# Fitting a nanobody to a SPOR domain

How do you grip a surface that mixes exposed backbone, a bulky tryptophan and charges of both signs? Covering nonpolar atoms is usually favorable, but polar groups give up water when buried and need new partners. That is the problem posed by this site on a SPOR domain-containing protein from the Bacteroidota/Chlorobiota group.

The target sequence: MYTVQVGAFGRAPNALGVQRLVKKHFGTLPVFNNFQAEDKLYRVSIGKFETRKEASALRRRLLRSDSTSYAQCWVTYIKR

The starting nanobody: EVQLVESGGGLVQAGGSLRLSCVASGIILSASANAWYRQPPGNERDWVATIWGRSPSYADSVKGRFTVSRDNAKNTLYLQMNSLEPEDTATYYCWDLRSRIWGQGTLVTVSS

Predicted structure:
């Protein structure tokens, strides 16, 4: 599946804060907060899509809503 | 081919400063988020700092002493380390979050 990566944090409270803020603004979309063992970072992402095109459309919507906060977001694929 | 190459490590006395560099090739650092990690001798690799866009964040142990930054024109990530302490002795690694690539590391030794 495809999702839009919007933040990565070394501390759980910071990731939780961003997850809650994003849910408040985009509450109809799933918002994930996953700890990655490889780099020990909490990664926050938005959306669960079958295609890259759908995830890219969300990324553009995020950039239109707040180009500063989402300037560095990217579409990623999750195999598992 | 994708590489991250760290440099700027060395031996420094406590209270001193060093600036580490991480030059990327094969990827564009500004299309991702980038981070510094360190591995003290005999220990795990620990998170030090992340820069997401223009937003840095830091581990508590280095906050106020270390500054992460990126020069997009040079495709280079930096770590300015001030007020160094013997506990900062470690191999420092550059990490690119999107591509999931580590650098080779640069050794920093802080003597008392």
């Amino acid at each position: 599946m495809y999702t839009v990566q919007v933040g990565a944090f070394g501390r759980a409270p910071n990731a939780l804060g961003v997850q809650r803020l994003v849910k408040k603004h985009f509450g109809t979309l799933p918002v994930f907060n996953n700890f990655q063992a490889e780099d020990k970072l909490y990664r926050v992402s938005i959306g669960k899509f079958e295609t890259r095109k759908e995830a890219s459309a969300l990324r553009r919507r995020l950039l239109r809503s707040d180009s500063t906060s989402y300037a560095q977001c990217w579409v990623t694929y999750i195999k598992r | 081919e994708v590489q991250l190459v760290e440099s700027g490590g060395g031996l420094v006395q406590a209270g001193g400063s060093l600036r580490l560099s991480c030059v990327a090739s094969g990827i564009i650092l500004s299309a991702s988020a980038n981070a510094w990690y360190r591995q003290p001798p005999g220990n795990e690799r620990d998170w030090v700092a992340t820069i997401w866009g223009r937003s840095p964040s830091y581990a508590d142990s280095v906050k106020g002493r270390f500054t992460v930054s990126r020069d997009n024109a040079k495709n280079t990530l930096y770590l300015q380390m001030n007020s160094l302490e013997p506990e900062d002795t470690a191999t420092y690694y550059c990490w690119d979050l999107r591509s999931r690539i580590w650098g080779q590391g640069t050794l920093v030794t802080v003597s008392s």

All structures and outcomes here are computed rather than measured. Numbering runs sequentially along each chain, not by an antibody scheme. Each step mutates the best binder so far, called the reference. Mutated residues always belong to the binder, and the partners they touch belong to the target.

## The loops facing Gln72 and Trp74

The first step changes glycine 53 to serine and leucine 97 to valine. Gly53 grazes the target's Gln72, while Leu97 rests against Leu41, Arg43 and Trp74, with a backbone hydrogen bond to Arg43. Does predicted binding drop? No, it holds steady, and the reference stays. Val97 keeps only Trp74, but Ser53 gains a backbone hydrogen bond to Gln72 and binder Trp47 meets target Arg11, perhaps compensating.

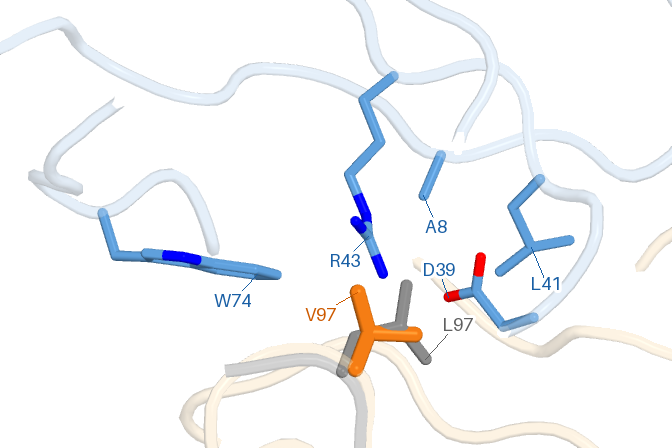
Leucine 97 to valine near Leu41, Arg43 and Trp74, with the old side chain gray, the new one orange and target residues blue. In every panel, a dashed line is a polar contact in that particular model; the text goes by what most predictions agree on, which may be fewer bonds.

Ser30 hydrogen-bonds through its backbone to Gln72, and Ser32 brushes Gln72 and Trp74. Do serine 30 to glycine and serine 32 to alanine improve affinity? No, predicted affinity is far poorer. No reliable complex emerges, possibly because these serines help shape their loop, CDR1.

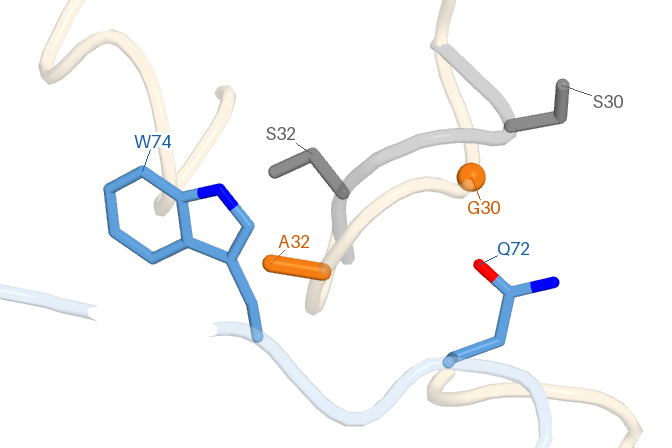
Serine 30 to glycine and serine 32 to alanine beside target Gln72 and Trp74.

Should we avoid glycine 53 to alanine, beside Gln72, together with arginine 100 to lysine, at a salt bridge to Glu38? Yes, modelled binding drops. Ala53 gains packing and a backbone hydrogen bond with Gln72, but Lys100 hardly reaches Glu38. Positive charge alone may not replace arginine's reach.

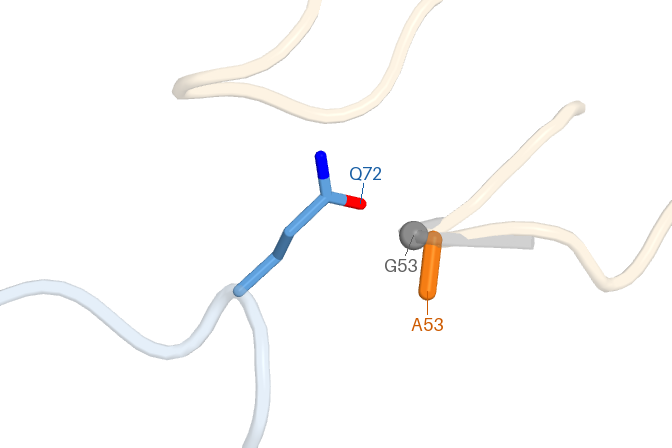
Glycine 53 to alanine beside target Gln72.

Next come serine 32 to asparagine, at the edge of Gln72 and Trp74, and threonine 50 to serine, where contact with Ala8 and Leu41 is faint. Does predicted binding fall? Yes, sharply. The binder cannot be placed with confidence, suggesting that even lightly touching residues may support its shape.

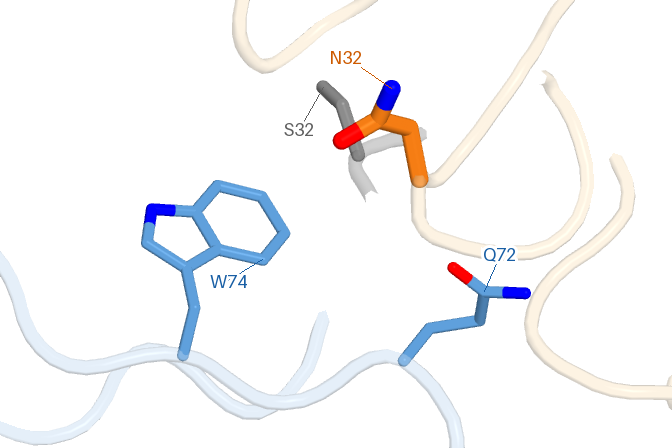
Serine 32 to asparagine near target Gln72 and Trp74.

## CDR3 and the patch around Glu38

Leu97 sits against Leu41, Arg43 and Trp74, and Arg100 pairs with Glu38. Do leucine 97 to methionine and arginine 100 to glutamate raise affinity? No, computed affinity is much poorer, with no convincing binding arrangement. Repulsion between Glu100 and the target's Glu38 is plausible, though methionine may contribute.

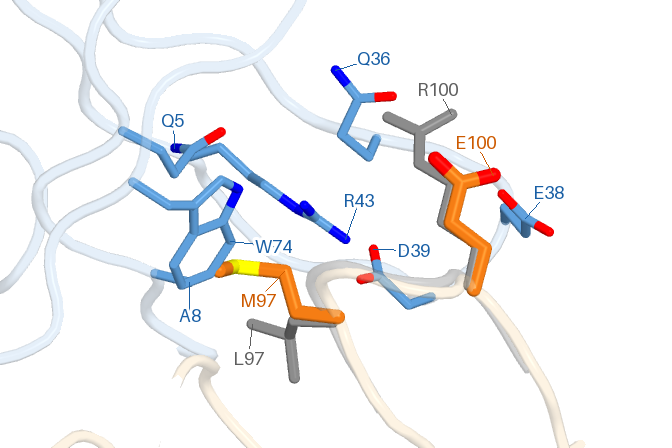
Leucine 97 to methionine and arginine 100 to glutamate, overlaid on the reference near target Glu38, Arg43 and Trp74.

At those same contacts, should leucine 97 to proline and arginine 100 to proline be avoided? Yes, predicted binding plunges, and the pose becomes uncertain. Proline restricts the backbone, lacks an amide hydrogen and cannot form a salt bridge, any of which could hurt here.

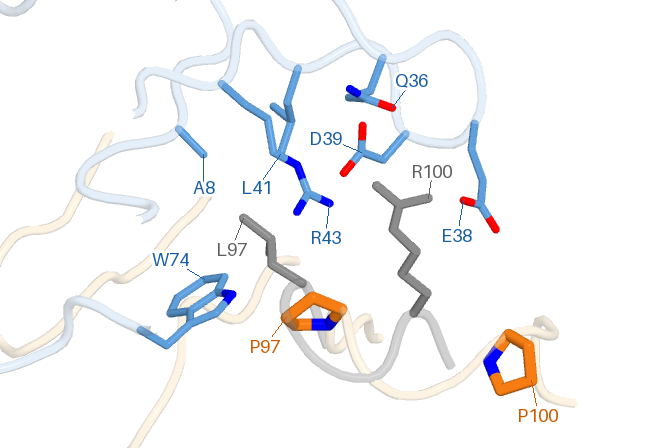
Leucine 97 to proline and arginine 100 to proline, overlaid on the reference near target Glu38, Leu41 and Arg43.

Arg98 lies against Trp74. With arginine 98 to lysine, plus arginine 100 to aspartate at the Glu38 bridge, does binding weaken? Yes, the predicted loss is large, leaving no trustworthy complex. An acid facing an acid is again a likely problem, although lysine's effect cannot be separated.

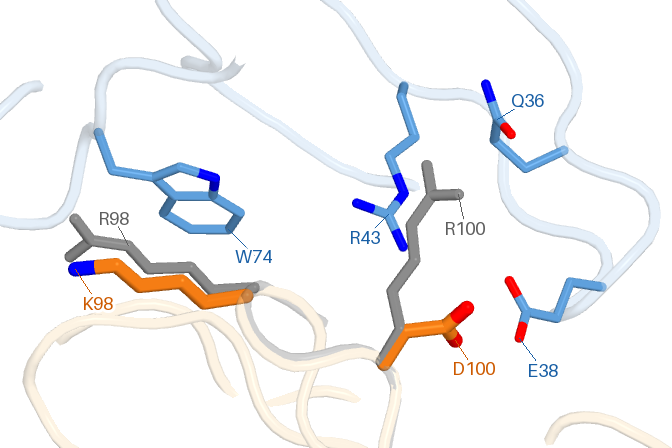
Arginine 98 to lysine and arginine 100 to aspartate, overlaid on the reference near target Glu38 and Trp74.

## The binder's tryptophans

Trp52 spreads over the target strand from Gln5 to Ala8, as well as Gln72 and Trp74. Does tryptophan 52 to phenylalanine improve affinity when paired with arginine 100 to glutamine, opposite Glu38? No, expected affinity is far lower, and no dependable pose is found. The smaller ring probably covers less of the strand, while glutamine removes the charge pairing.

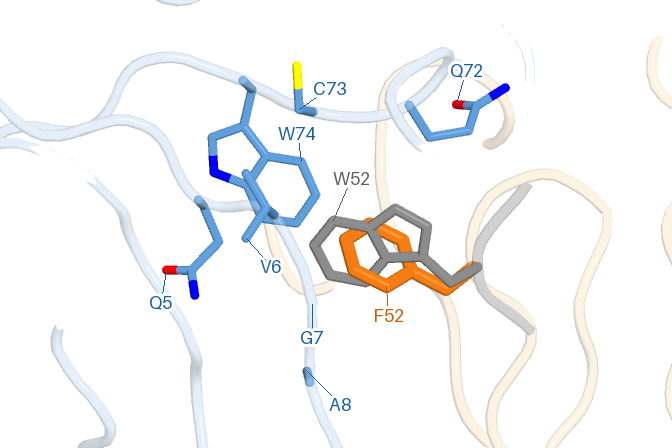
Tryptophan 52 to phenylalanine, overlaid on the reference near target Gln5 through Ala8, Gln72 and Trp74.

Ala33 touches Trp74, while Trp95 lies on Glu38 and Asp39 and hydrogen-bonds to the latter. Should alanine 33 to proline with tryptophan 95 to phenylalanine be avoided? Not necessarily: the pair is predicted to be neutral, though it is not kept. Phe95 retains only packing with Asp39, and binder Leu97 loses packing with Arg43 and Trp74. New Gln72 contacts from Pro33 and the Ser32 backbone may offset this.

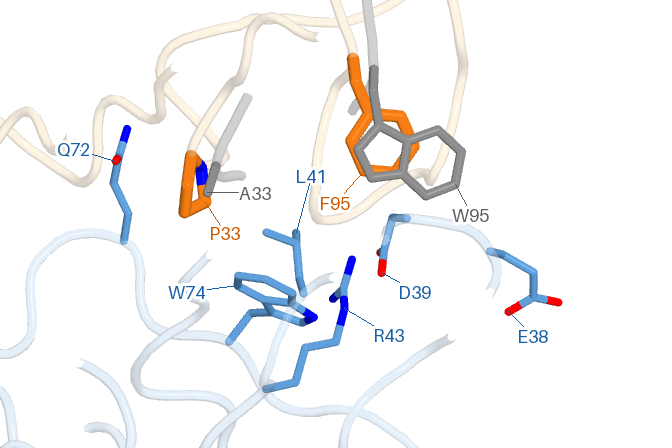
Alanine 33 to proline and tryptophan 95 to phenylalanine with target Glu38, Asp39, Gln72 and Trp74.

## CDR2 and the target's Arg11

Tyr58 only skims Arg11, and Leu97 occupies the patch of Leu41, Arg43 and Trp74. Does binding drop with tyrosine 58 to aspartate and leucine 97 to isoleucine? No, predicted binding climbs, making this the new reference.

Asp58 makes a backbone hydrogen bond to Arg11, which binder Trp47 now also touches. Ile97 fits against Ala8, Leu41 and Trp74 and preserves the backbone bond to Arg43. Charge complementarity and a better nonpolar fit could both contribute.

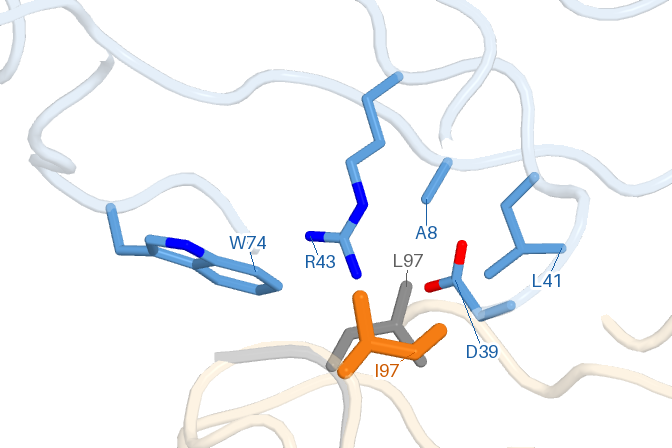
Leucine 97 to isoleucine among target Ala8, Leu41, Arg43 and Trp74.

Ala59 has slight contact with Arg11, and Ser99 has no consistent partner. Do alanine 59 to serine and serine 99 to arginine give better affinity? Yes, computed affinity improves, and both are carried forward. Neither gains a contact, so the interface offers no clear explanation.

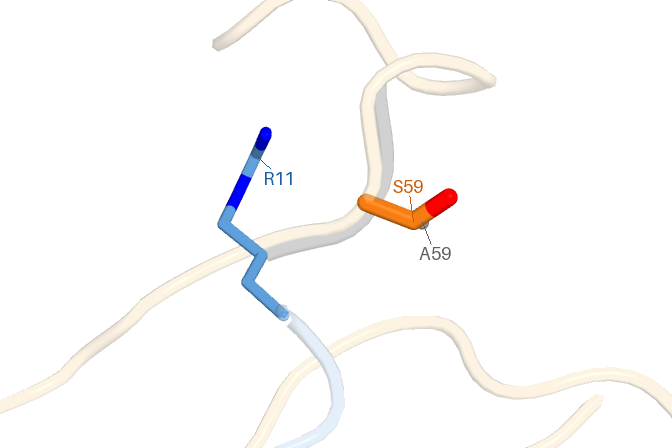
Alanine 59 to serine near target Arg11.

In this reference, Asp58 holds Arg11 by both a salt bridge and a backbone hydrogen bond, while Ala31 grazes Gln72 and Trp74. Should alanine 31 to serine with aspartate 58 to tyrosine be avoided? Yes, predicted binding declines. Ser31 touches as lightly as alanine, but Tyr58 loses both links to Arg11, the likelier cause.

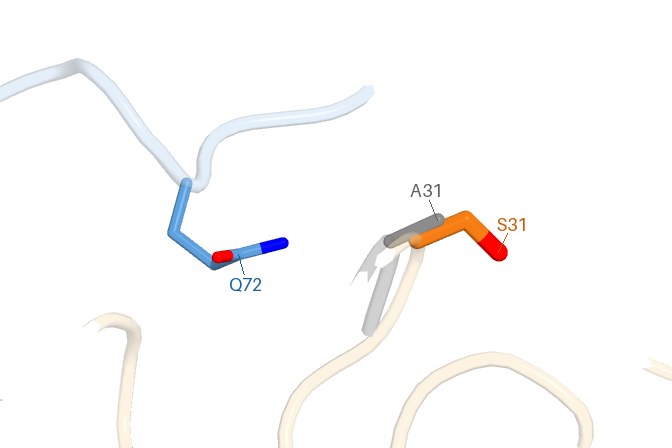
Alanine 31 to serine near target Gln72.

Now pair alanine 31 to serine with serine 59 to alanine, on the fringe of Arg11. Does binding drop? No, modelled binding holds, and the reference is unchanged. Both positions keep their faint contacts. This points toward Asp58 as the important loss in the previous step, and hints that Arg99 matters more than Ser59.

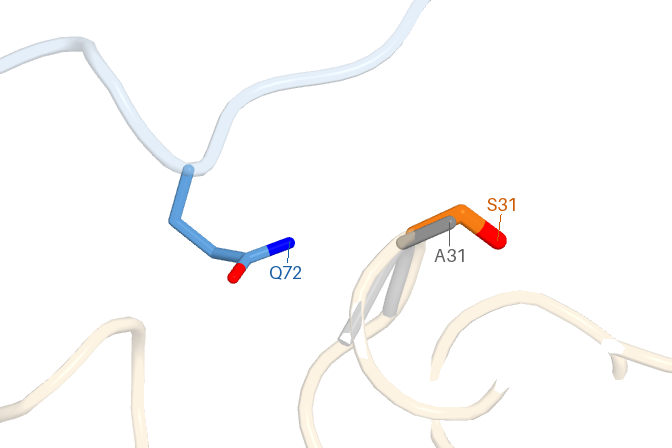
Alanine 31 to serine, shown with target Gln72.

## CDR1 and the rim of the site

Ser32 now has a backbone hydrogen bond to Gln72, and Arg98 still leans on Trp74. Do serine 32 to lysine and arginine 98 to tyrosine strengthen affinity? No, predicted affinity is far poorer. Tyr98 contacts Gln5 and Trp74 and bonds to the Gln72 backbone, but Lys32 disengages. The binder's Ser30 and Ala33 also lose their holds on Gln72 and Trp74, so a displaced CDR1 may outweigh the gains.

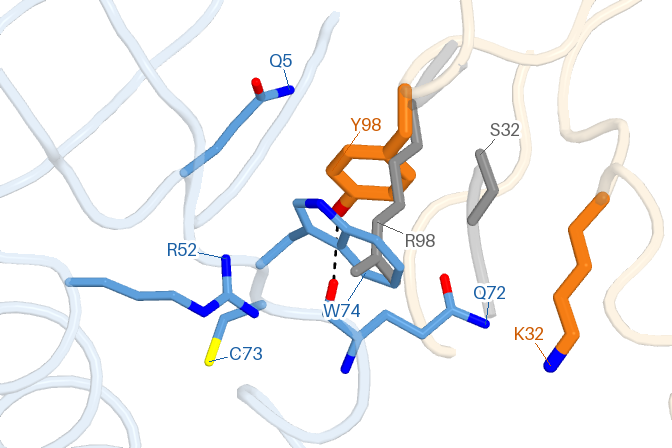
Serine 32 to lysine and arginine 98 to tyrosine with target Gln5, Gln72 and Trp74.

Should we avoid serine 32 to glycine, at that Gln72 bond, combined with serine 57 to glycine, which alters a faint contact with Asn14? Yes, computed binding falls. Gly32 loses the hydrogen bond and Gly57 has no stable partner. Extra flexibility may make the loops harder to hold in position.

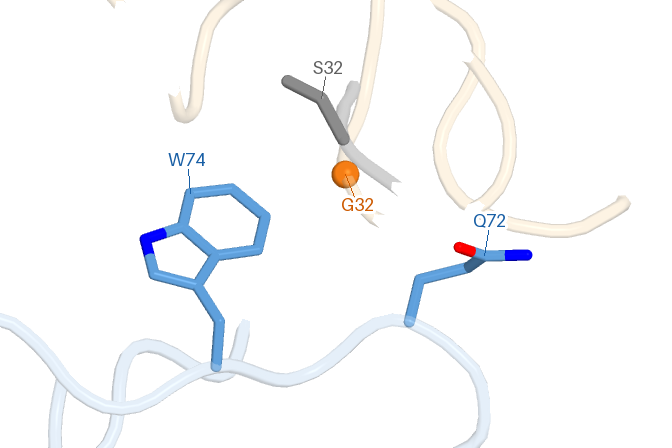
Serine 32 to glycine beside target Gln72 and Trp74.

Take alanine 33 to isoleucine, against Trp74, and serine 59 to glutamate, just within reach of Arg11. Does binding suffer? Yes, the predicted drop is large. Ile33 reaches Gly7 and Ala8 as well as Trp74, while Glu59 fails to pair with Arg11. Binder Trp52 gains Phe9 but loses Gln5 and Val6, and binder Ser30 loses its Gln72 bond. Added bulk at position 33 may push its neighbors out of place.

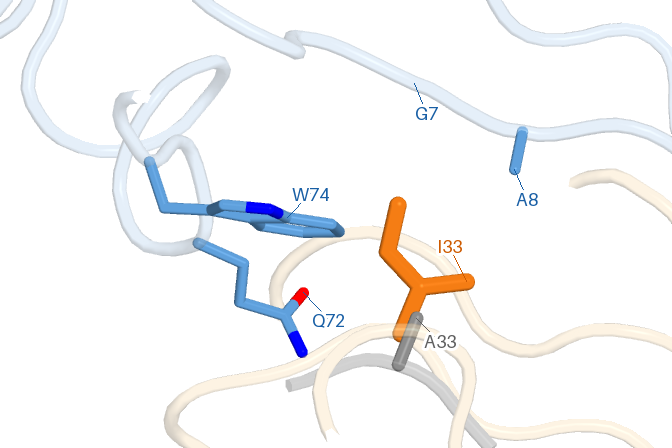
Alanine 33 to isoleucine with target Gly7, Ala8, Gln72 and Trp74.

Ser30 bonds to Gln72, and Asp58 pairs with Arg11. Do serine 30 to tryptophan and aspartate 58 to isoleucine improve affinity? No, modelled affinity is much worse. Trp30 preserves the backbone bond, whereas Ile58 scarcely touches Arg11. Losing the acid is again a likely cost, though the large ring may add to it.

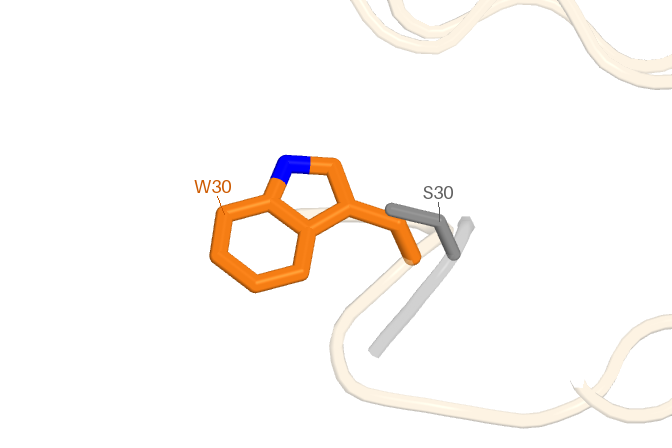
Serine 30 to tryptophan, with no target residue close enough to draw.

Neither Asn34 nor Arg54 has a lasting contact with the target. Should asparagine 34 to leucine and arginine 54 to valine be avoided? No, they boost predicted binding and join the reference.

Val54 settles against Thr68, while Leu34 still has no steady partner. Binder Trp52 gives up Gln5 but hydrogen-bonds to the backbone of target Ser69, and the binder's Gly53 and Arg70 engage Gln72. A compact valine may let CDR2 sit closer, although Leu34 could help indirectly.

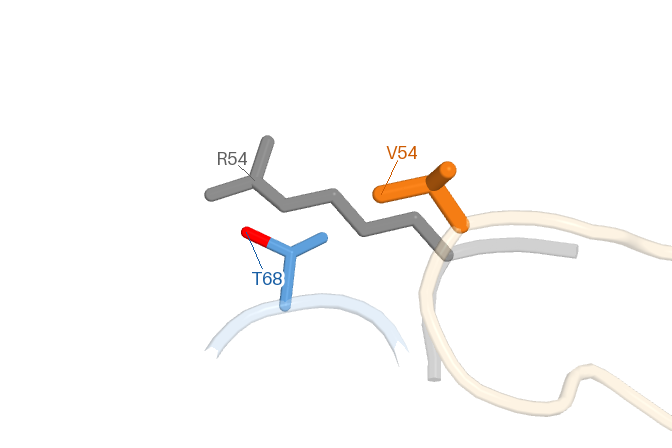
Arginine 54 to valine beside target Thr68, with the old binder overlaid on the new pose.

## CDR3 against Leu41 and Trp74

Ile97 contacts Ala8, Leu41 and Trp74 and bonds to Arg43, while Arg98 flanks Trp74. Does binding drop with isoleucine 97 to glycine and arginine 98 to tyrosine? Yes, predicted binding falls steeply, with no reliable pose. Glycine probably leaves a gap and loosens the loop, but tyrosine could share the blame.

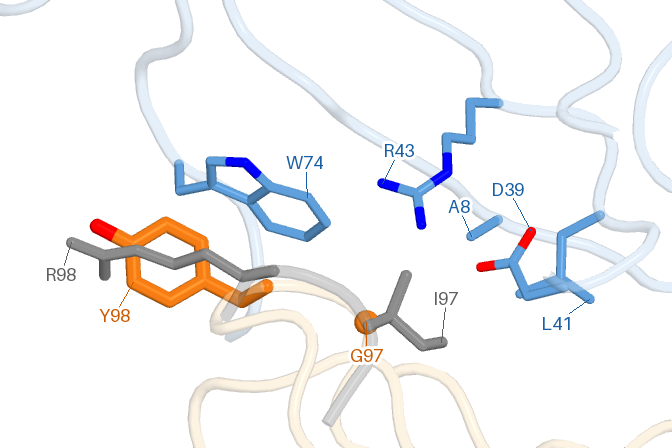
Isoleucine 97 to glycine and arginine 98 to tyrosine, overlaid on the reference near target Ala8, Leu41 and Trp74.

## The whole interface

The best design carries Leu34, Val54, Asp58, Ser59, Ile97 and Arg99. It is predicted to bind far better than the starting nanobody, with a confidently modelled interface.

Its sequence: EVQLVESGGGLVQAGGSLRLSCVASGIILSASALAWYRQPPGNERDWVATIWGVSPSDSDSVKGRFTVSRDNAKNTLYLQMNSLEPEDTATYYCWDIRRRIWGQGTLVTVSS

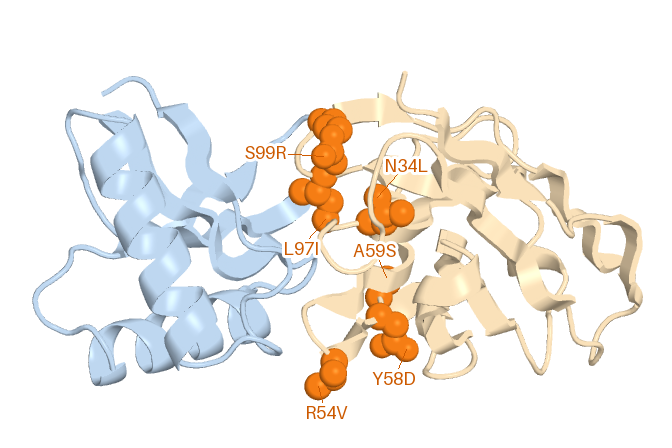
The final complex, with the target pale blue, the binder pale orange and side chains that differ from the start as orange spheres.

At the center, the predictions favor a broad aromatic, Trp52, over the target's Val6, Gly7 and Trp74, and a branched nonpolar side chain at binder position 97. Isoleucine appears there in the best design, though leucine and valine also seem workable. Target Gln72 takes backbone hydrogen bonds from the binder's Ser30 and Gly53, and a compact Val54 suits target Thr68.

Around that center, they favor complementary charges: binder Asp58 and Asp60 for Arg11, Glu44 and Asp46 for Lys40, and Arg100 for Glu38. The binder's aromatic Tyr37 and Trp95 hydrogen-bond to Asp39, its Trp47 covers Gly10, Arg11 and Leu41, and its Arg98 lies along Trp74. The framework positions among these are never mutated, so their value is inferred from structure alone.

Because the mutations come in pairs, rules for single positions remain tentative. Still, the predictions favor keeping Arg100, Arg98, Asp58, Ser30 and Ser32, and avoiding an acid at position 100, a bulky side chain at 33, and glycine or proline at 97.